The surface this binder covers is a patch of helices, strands and loops on a replication initiator A N-terminal domain-containing protein from Streptococcus. It mixes acidic side chains with asparagines, tyrosines and a few aliphatic residues. The binder is a 125-residue nanobody that reaches it mainly through CDR3, its third binding loop.

Target sequence: MTYIFEDNCYYIPKILFQDAYYQDLSIDAIVVYTILKDKQKEVTSKGWIDSEGNIYLAYRLSEMQKMFGVGKKKMINILRMLEEHNLIEREREGVFYGYSLPYRMYINEI

Starting binder: QVQLQESGGGLVQPGGSLRLSCAASGFTFSDYIMGWFRQAPGKEREFVAASLWRDGTTNYADSVKGRFTISTDNAKNTVYLQMNSLNSGDTAVYYCAARNGIKSVDLEEKKAQYWGQGTQVTVSS

The two are predicted to dock like this:
Amino acid sequence: MTYIFEDNCYYIPKILFQDAYYQDLSIDAIVVYTILKDKQKEVTSKGWIDSEGNIYLAYRLSEMQKMFGVGKKKMINILRMLEEHNLIEREREGVFYGYSLPYRMYINEI
Amino acid sequence: QVQLQESGGGLVQPGGSLRLSCAASGFTFSDYIMGWFRQAPGKEREFVAASLWRDGTTNYADSVKGRFTISTDNAKNTVYLQMNSLNSGDTAVYYCAARNGIKSVDLEEKKAQYWGQGTQVTVSS
């Protein structure tokens, strides 16, 4: 009997617990990754699509802190852990009149 | 579990050609950057070439540009390395490597998630 997938759930890929490559991810990082993957479904109206058609997330750090209920240092550490495990890629959009533009965050499919 | 299997290594004369293959299994609906490293006896493993799965963007080490071509067959989850104009400096064990990624084509050794066991290429006069 097949379990029916529901919209009110987040979907955690089993590979994050089964593959040794991911064994040092914290539970917090796994949850953050899962929620960020789901957020990609909701950002089409925000125009967060690069010139190659890839969806990215452009949340400010403070927005993510509020979203996940964590302090600044913890949020930074979680994002670094995700990046170190190739679960996200961050790239700066550029420099405009001397200041940095926000980072684009790409959520890598596993 | 993702697994990489190289094939196509062997003995070749200088100026010859060889085509390496690397088949990936165990991944579903993932974007990967796949590519090749090589390690000559007594030397550090070095980057050779990489291809971004999504759009086929490539990156080559300077020492192989113009002689080696990386390509992919997405239906077979396979990456190829066509090696032409081979010389003794190309003698090495060639390793297939992969990581998740959709934007950067950089395949740094420390970022590689999965490795093949290697296939020997020997260029001898």
């Amino acid at each position: 009997m097949t379990y029916i997938f529901e919209d009110n759930c987040y979907y955690i890929p089993k590979i994050l617990f089964q593959d040794a490559y991911y064994q040092d991810l914290s539970i917090d990082a796994i949850v953050v990754y899962t929620i960020l993957k789901d957020k990609q479904k909701e950002v089409t109206s925000k125009g967060w699509i690069d010139s190659e058609g890839n969806i990215y997330l452009a949340y400010r750090l403070s927005e993510m802190q509020k979203m996940f209920g964590v302090g600044k240092k913890k949020m930074i550490n979680i994002l670094r852990m995700l990046e170190e495990h190739n679960l996200i890629e961050r790239e700066r959009e550029g420099v405009f009149y001397g200041y940095s533009l926000p980072y684009r965050m790409y959520i890598n499919e596993i | 579990q993702v697994q990489l299997q190289e094939s196509g290594g062997g003995l070749v004369q200088p100026g010859g050609s060889l085509r390496l293959s690397c088949a990936a299994s165990g991944f579903t609906f993932s974007d990967y950057i796949m590519g090749w490293f090589r390690q000559a006896p007594g030397k550090e493993r070095e980057f050779v070439a990489a291809s971004l799965w999504r759009d086929g963007t490539t990156n080559y080490a300077d020492s192989v540009k113009g002689r080696f071509t990386i390509s992919t067959d997405n239906a077979k989850n396979t990456v190829y390395l066509q090696m032409n104009s081979l010389n003794s400096g190309d003698t090495a064990v060639y390793y297939c490597a992969a990581r998740n990624g959709i934007k950067s084509v950089d395949l740094e050794e420390k970022k590689a998630q999965y490795w093949g066991q290697g296939t020997q290429v020997t260029v001898s006069s």

Residues are numbered sequentially along each chain, not by an antibody scheme. Every structure and every change in binding described here is computed, and none is measured.

## Step 1: position 113

The substitution Q113L alters a CDR3 glutamine that rests against the target's Tyr21 and Asn86 and hydrogen-bonds to its Tyr22 and Asn86. It leaves the binder's predicted hold far looser than that of the starting design. No reliable pose emerges. Leucine is similar in size but has no amide, so the side-chain hydrogen bonding probably matters here.

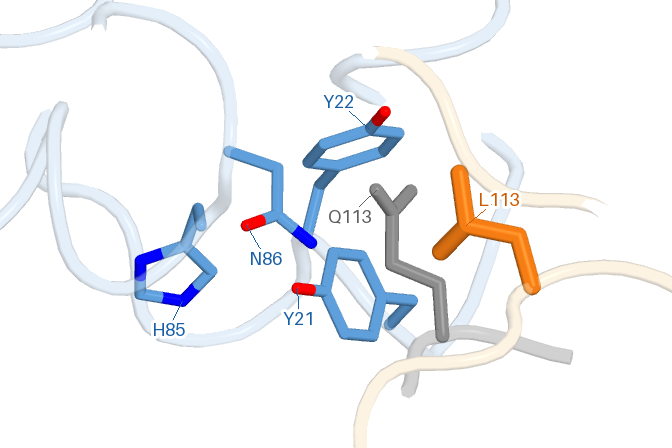
Q113L beside the target's Tyr21, Tyr22 and Asn86, with the old side chain in gray, the new one in orange and target residues in blue. These views use one predicted model apiece and draw its polar contacts as dashes; only those that persist from model to model count as bonds in the text.

## Step 2: positions 30, 54 and 99

S30K, R54K and R99E each alter a different loop. Ser30 in CDR1 touches the target's Ile110, Arg54 in CDR2 hydrogen-bonds to the target's Asn54, and Arg99 in CDR3 lies against the target's Asn86. Were the binder to take on all three, the predicted result would be a large loss of binding. The complex cannot be modelled with confidence. Reversing a charge near an acidic surface is a plausible cause, but the substitutions cannot be separated.

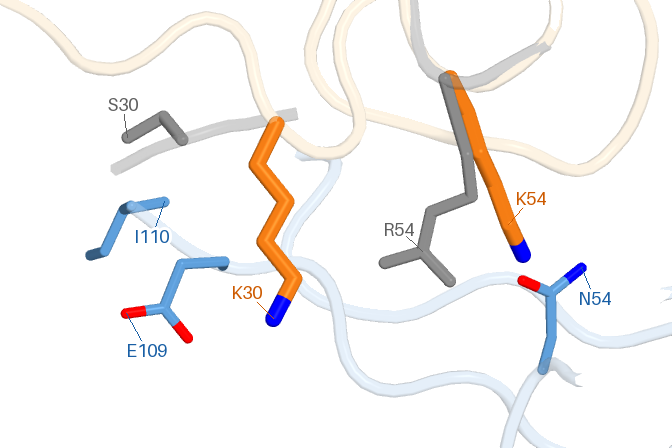
R54K and S30K, laid onto the earlier pose, with the target's Asn54, Glu109 and Ile110.

## Step 3: position 114

Y114L replaces a CDR3 tyrosine that touches and hydrogen-bonds to the target's Asp19. The prediction marks this variant as probably a worse binder. Leucine finds no lasting contact, and the binder's Lys111 loses a hydrogen bond to the target's Asn86. A nonpolar side chain may be a poor neighbor for the exposed carboxylate of Asp19.

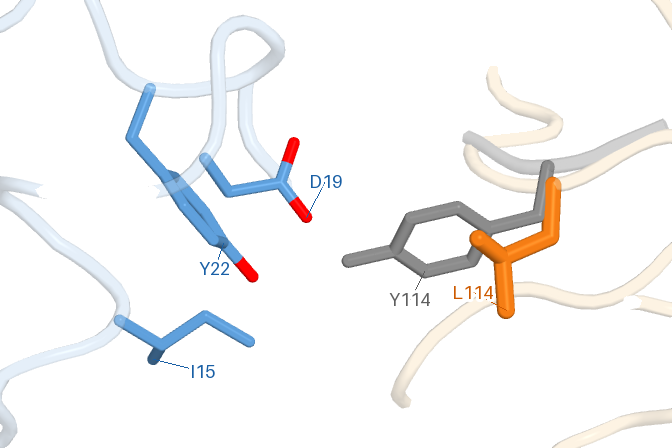
Y114L with the target's Ile15, Asp19 and Tyr22.

## Step 4: positions 99, 102 and 104

R99W, I102G and S104G all fall in CDR3. Arg99 touches the target's Asn86, Ile102 rests on the target's Tyr106, and the backbones of Ile102 and Ser104 hydrogen-bond to the target's Glu89. The predicted effect on binding is strongly detrimental. No dependable pose is found. The glycines may make the loop too flexible, or tryptophan may fit poorly where arginine was.

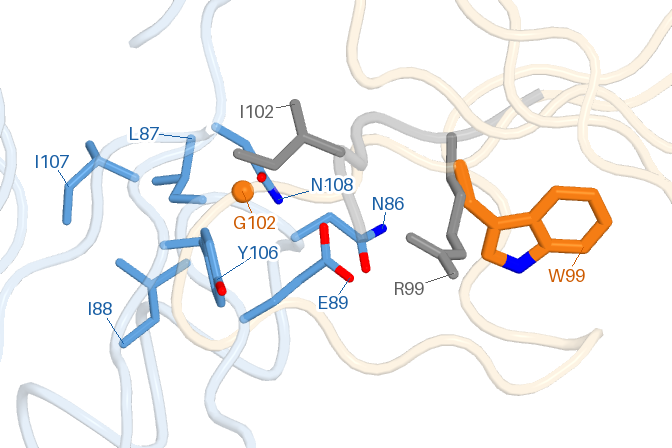
I102G and R99W, laid onto the earlier pose, with the target's Asn86, Glu89 and Tyr106.

## Step 5: position 101

G101D adds an acidic side chain where a CDR3 glycine only grazes the target's Glu89 and Asn108. Predicted engagement of the target wanes sharply. The variant has no well-defined placement. Repulsion from Glu89 could contribute, as could a lack of room for any side chain.

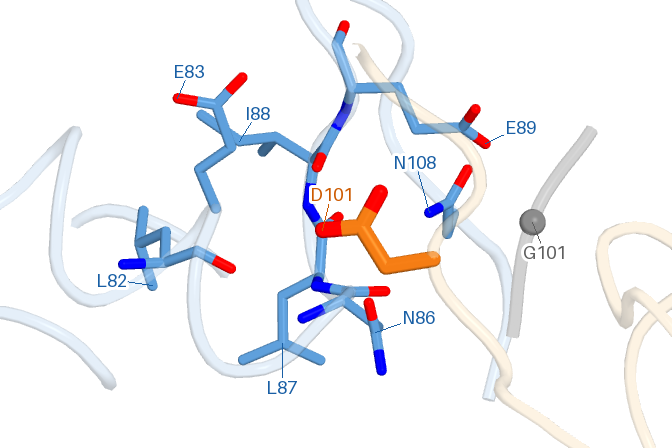
G101D, laid onto the earlier pose, with the target's Asn86, Glu89 and Asn108.

## Step 6: positions 102, 103 and 111

I102P, K103R and K111R come together in CDR3. Ile102 and Lys103 both rest on the target's Tyr106 and bond through their backbones to its Glu89, and Lys103 forms salt bridges with its Asp50 and Glu52. Lys111 hydrogen-bonds to the target's Asn86 and to the backbone of its Glu83.

This binder is predicted to roughly match the best design so far, still the starting one, and is not kept. Pro102 only brushes Glu89, Arg103 retains just the Tyr106 contact, and Arg111 keeps the bonds involving backbone. Elsewhere, the binder's Ser104 releases Glu89 and its Asn100 trades the target's Tyr22 for the backbone of Asn86. The binder's Arg99 gains a salt bridge to Glu89 and a hydrogen bond to Asn86, which may offset the losses.

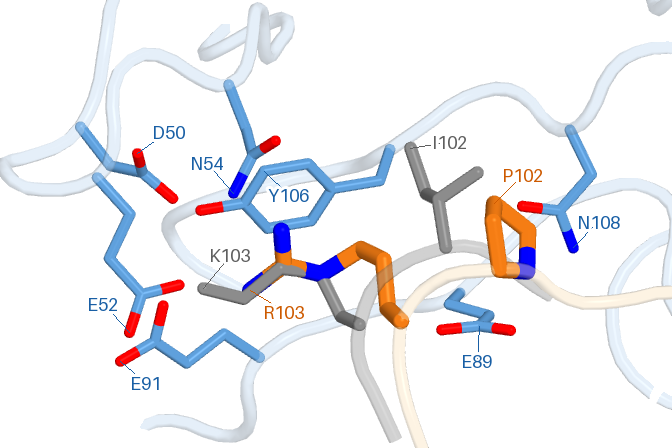
K103R and I102P with the target's Asp50, Glu52, Glu89 and Tyr106.

## Step 7: position 101

G101L puts an uncharged side chain on the glycine that skims the target's Glu89 and Asn108. It leaves the modelled hold much looser than in the best design so far. The pose is again uncertain. Since aspartate and leucine fare alike, charge is not the whole explanation: the loop probably needs glycine's small size or its backbone freedom.

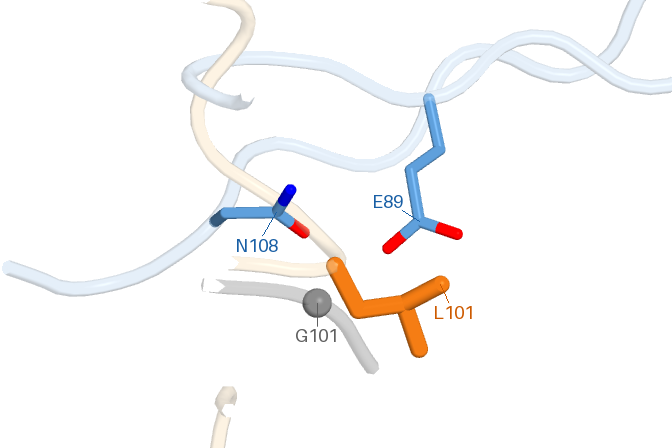
G101L, laid onto the earlier pose, with the target's Glu89 and Asn108.

## Step 8: position 103

K103R now appears alone, replacing the lysine that pairs with the target's Asp50 and Glu52, rests on its Tyr106 and makes a backbone bond to its Glu89. Were the binder to adopt it, a loss of binding would be expected.

Arginine keeps the salt bridges and the Tyr106 contact and also reaches the target's Glu91, while the binder's Asp31 gains a bond to the backbone of the target's Glu109. However, the backbone bond to Glu89 disappears, as does a bond from the binder's Lys111 to the target's Asn86. The larger guanidinium group may shift the loop, a cost the accompanying substitutions in step 6 could have masked.

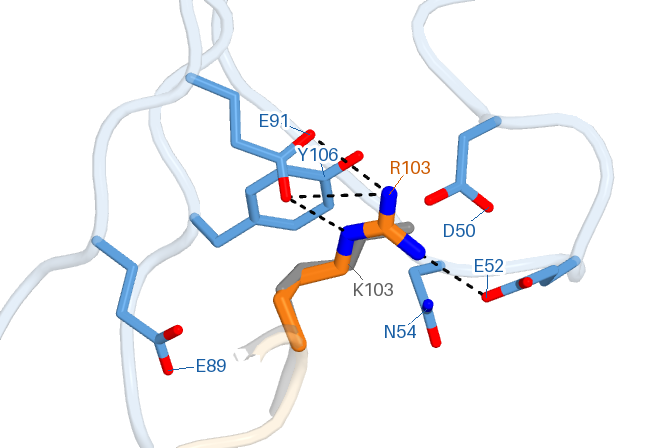
K103R with the target's Asp50, Glu52, Glu89, Glu91 and Tyr106.

## Step 9: position 99

R99I changes only the arginine lying against the target's Asn86. By the prediction, this is probably a much worse binder. It cannot be placed confidently on the target. Arginine evidently offers more than its modest contact suggests, perhaps a long, flexible, positive side chain near the target's Glu89.

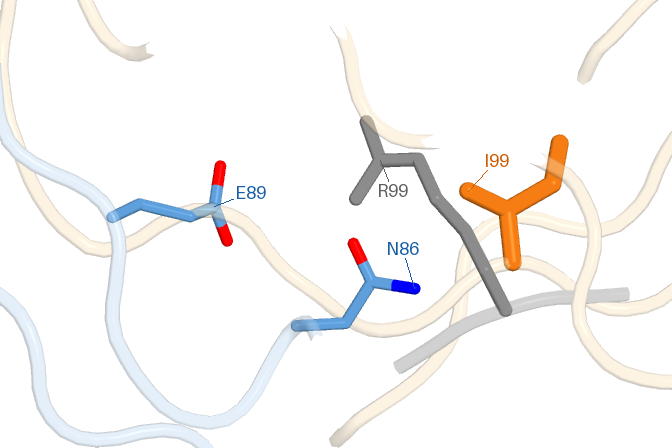
R99I, laid onto the earlier pose, with the target's Asn86 and Glu89.

## Step 10: position 114

Y114D puts an acid in place of the tyrosine bonded to the target's Asp19. The computed effect on binding is about neutral, so the starting design stays. Aspartate makes no persistent contact, and the binder's Gln113 loses its bond to the target's Tyr22. Meanwhile, the binder's Asp31 bonds to the backbone of the target's Glu109, and its Lys103 touches the target's Glu91.

Tyrosine's bond to Asp19 thus appears dispensable. This position may simply prefer a polar group, although the contacts do not settle why aspartate fares better than leucine.

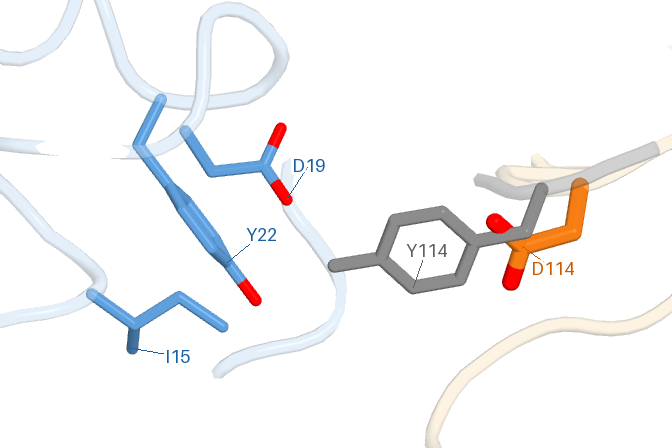
Y114D with the target's Ile15, Asp19 and Tyr22.

## Step 11: positions 31, 99 and 104

D31Q, R99W and S104G are combined. Asp31 in CDR1 lightly touches the target's Glu109, Arg99 lies against its Asn86, and the backbone of Ser104 bonds to its Glu89. Modelled engagement of the target falls steeply. No trustworthy pose results. Losing Arg99 could be enough, given step 9, so little can be concluded about the other substitutions.

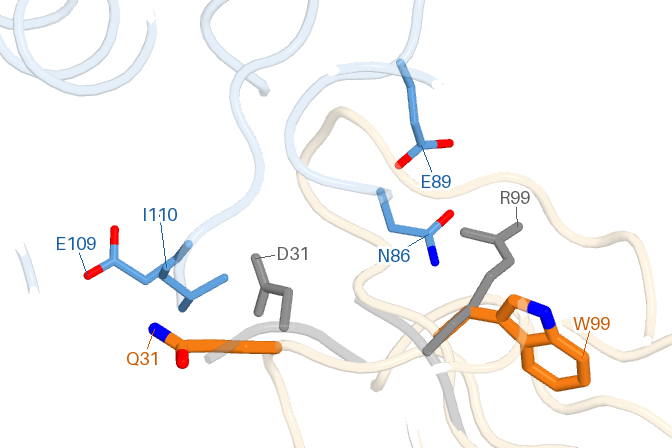
D31Q and R99W, laid onto the earlier pose, with the target's Asn86, Glu89, Glu109 and Ile110.

## Step 12: position 100

N100L replaces a CDR3 asparagine that touches the target's Ile110 and hydrogen-bonds to its Tyr22 and the backbone of its Glu109. The variant is predicted to outbind the best design so far, and N100L is carried forward.

Leucine nestles against the target's Asn86, Leu87, Asn108 and Ile110. The binder's Asp31 now bonds to the Glu109 backbone and its Tyr114 reaches the target's Tyr21, though its Lys111 loses bonds to the target's Glu83 and Asn86. Burying nonpolar surface in this partly hydrophobic niche seems to be worth more than asparagine's hydrogen bonds.

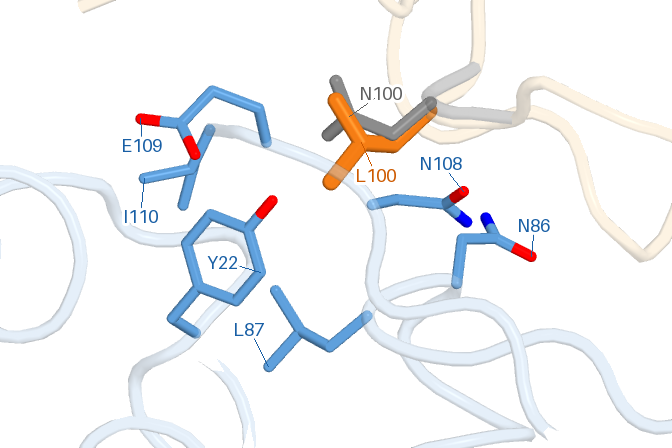
N100L with the target's Asn86, Leu87, Asn108 and Ile110.

## Step 13: positions 31, 55 and 104

D31N, D55R and S104V are made together. Asp31 touches the target's Glu109 and bonds to its backbone, Asp55 in CDR2 has no regular partner, and the backbone of Ser104 bonds to the target's Glu89. The set leaves the predicted hold tighter than in the best design so far, and all three are kept.

Asn31 preserves the Glu109 contacts, and Val104 keeps the backbone bond while adding packing against Glu89. Arg55 bonds to the backbone of the target's Glu52 and to its Asn54, which the binder's Arg54 releases. The binder's Lys111 recovers its lost bonds, while its Leu100 leaves the target's Leu87. Removing negative charge opposite an acidic surface plausibly helps, but no single substitution can be credited.

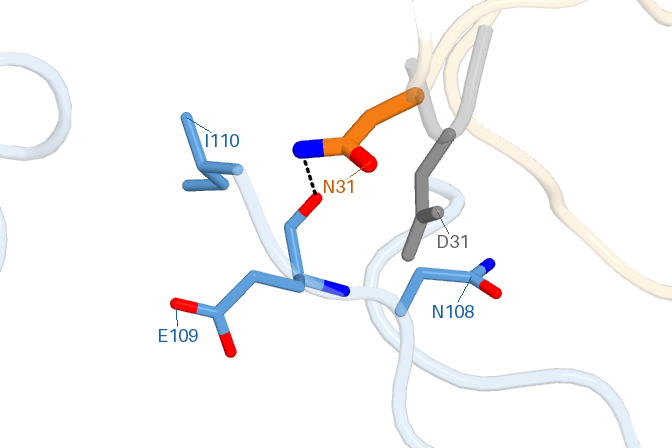
D31N with the target's Asn108, Glu109 and Ile110.

## Step 14: positions 55, 99 and 114

R55K, R99L and Y114A remove the binder's Arg55, bonded to the target's Glu52 and Asn54, its Arg99, beside the target's Asn86, and its Tyr114, against the target's Asp19 and Tyr21. Were the binder to accept these, the computed result would be a severe loss of binding. Its position on the target is unresolved. Leucine at 99 recalls the isoleucine of step 9, though the other changes may contribute.

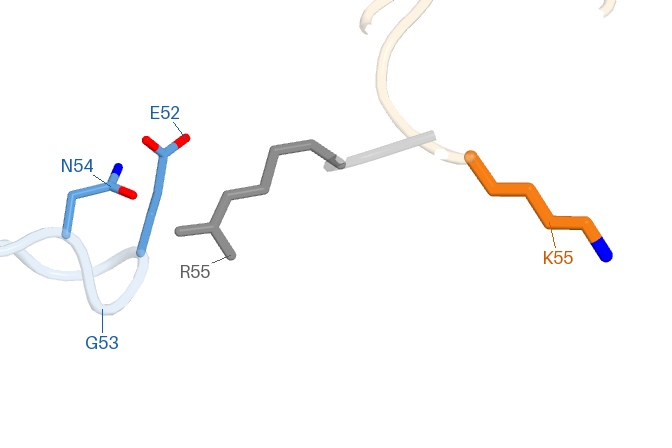
R55K, laid onto the earlier pose, with the target's Glu52, Gly53 and Asn54.

## Step 15: positions 26, 99 and 114

G26S, R99Y and Y114F come next. Gly26 in CDR1 just grazes the target's Ile15, Arg99 touches its Asn86, and Tyr114 meets its Asp19 and Tyr21. The prediction points to a far weaker binder than the best design so far. The modelled pose is unreliable. The loss of Arg99 is again the likely suspect, although it is not isolated here.

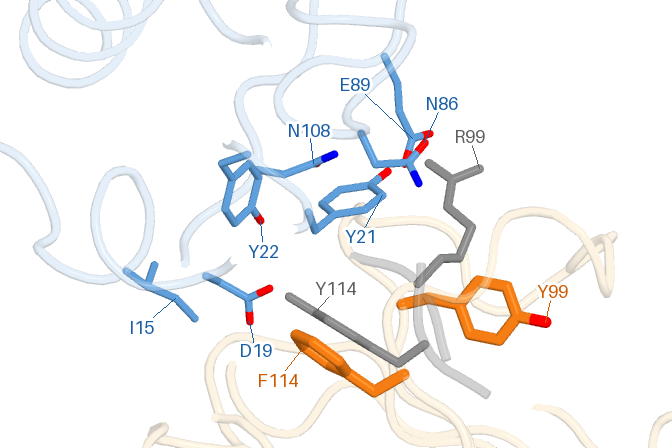
Y114F and R99Y with the target's Asp19, Tyr21, Asn86 and Glu89.

## Step 16: position 107

L107F enlarges a CDR3 residue that has no consistent contact with the target. The predicted effect on binding is favorable, and the substitution is carried forward. Phenylalanine also stays clear of the target. The binder's Ile102 gains packing on the target's Asn54, while its Arg99 and Val104 lose packing on the target's Asn86 and Glu89, respectively. These contacts do not explain the gain, though the ring might steady the loop from within.

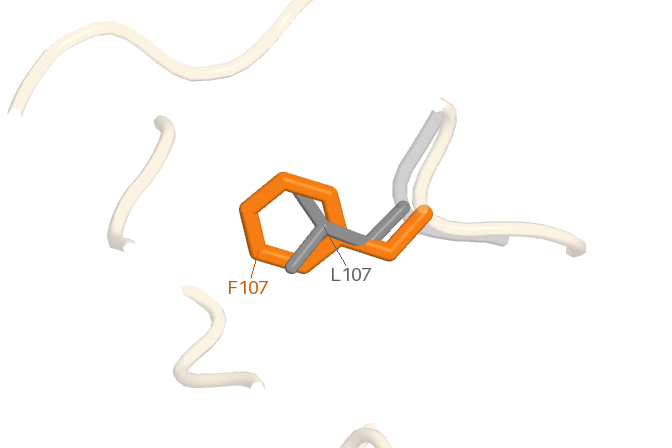
L107F, with no target residue near enough to be drawn.

## Step 17: position 102

I102K replaces an isoleucine that rests on the target's Asn54, Tyr106 and Asn108 and makes backbone bonds to its Glu89 and Asn108. Predicted engagement persists essentially unchanged, so isoleucine stays. Lysine keeps those backbone bonds and the packing on Asn54 and Tyr106, trading packing on Asn108 for a bond to the backbone of the target's Ile107. Its aliphatic stem probably does much of isoleucine's job.

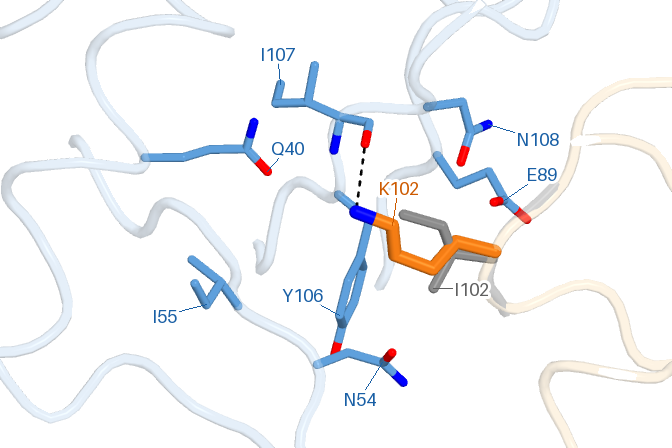
I102K with the target's Asn54, Glu89, Tyr106, Ile107 and Asn108.

## What this target wants

The best design overall comes from step 16 and carries D31N, D55R, N100L, S104V and L107F. Its interface is modelled with confidence, and it is predicted to bind far better than the starting design.

Final binder: QVQLQESGGGLVQPGGSLRLSCAASGFTFSNYIMGWFRQAPGKEREFVAASLWRRGTTNYADSVKGRFTISTDNAKNTVYLQMNSLNSGDTAVYYCAARLGIKVVDFEEKKAQYWGQGTQVTVSS

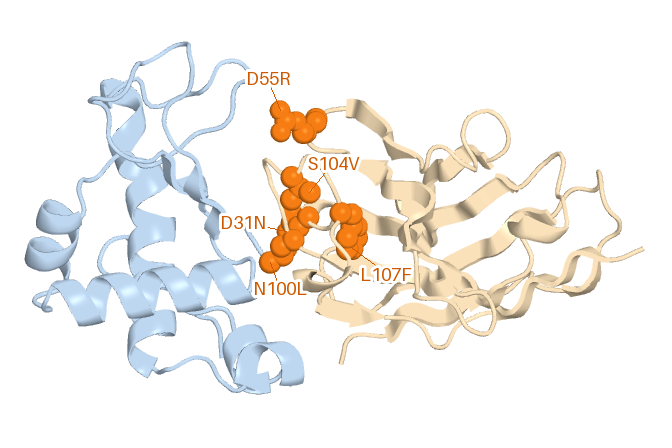
The final complex, with the target in pale blue, the binder in pale orange and side chains that differ from the start as orange spheres.

The predictions favor a CDR3 whose backbone at positions 102 to 104 lies along the target's Glu89. They favor Arg99, Lys111 and Gln113 as polar partners for the target's Asn86, glycine at 101, and Lys103 facing the target's Asp50 and Glu52. Nonpolar bulk suits position 100, where leucine meets the target's Asn108 and Ile110, and phenylalanine helps at 107 without touching the target. Position 102 accepts isoleucine or lysine, and 114 accepts tyrosine or aspartate. Asn31, Arg55 and Val104 are favored as a set, with Arg55 forming a salt bridge to the target's Glu52 in the final model.

The predictions argue against replacing the binder's Arg99, adding a side chain at 101, putting leucine at 113 or 114, or exchanging Lys103 for arginine on its own.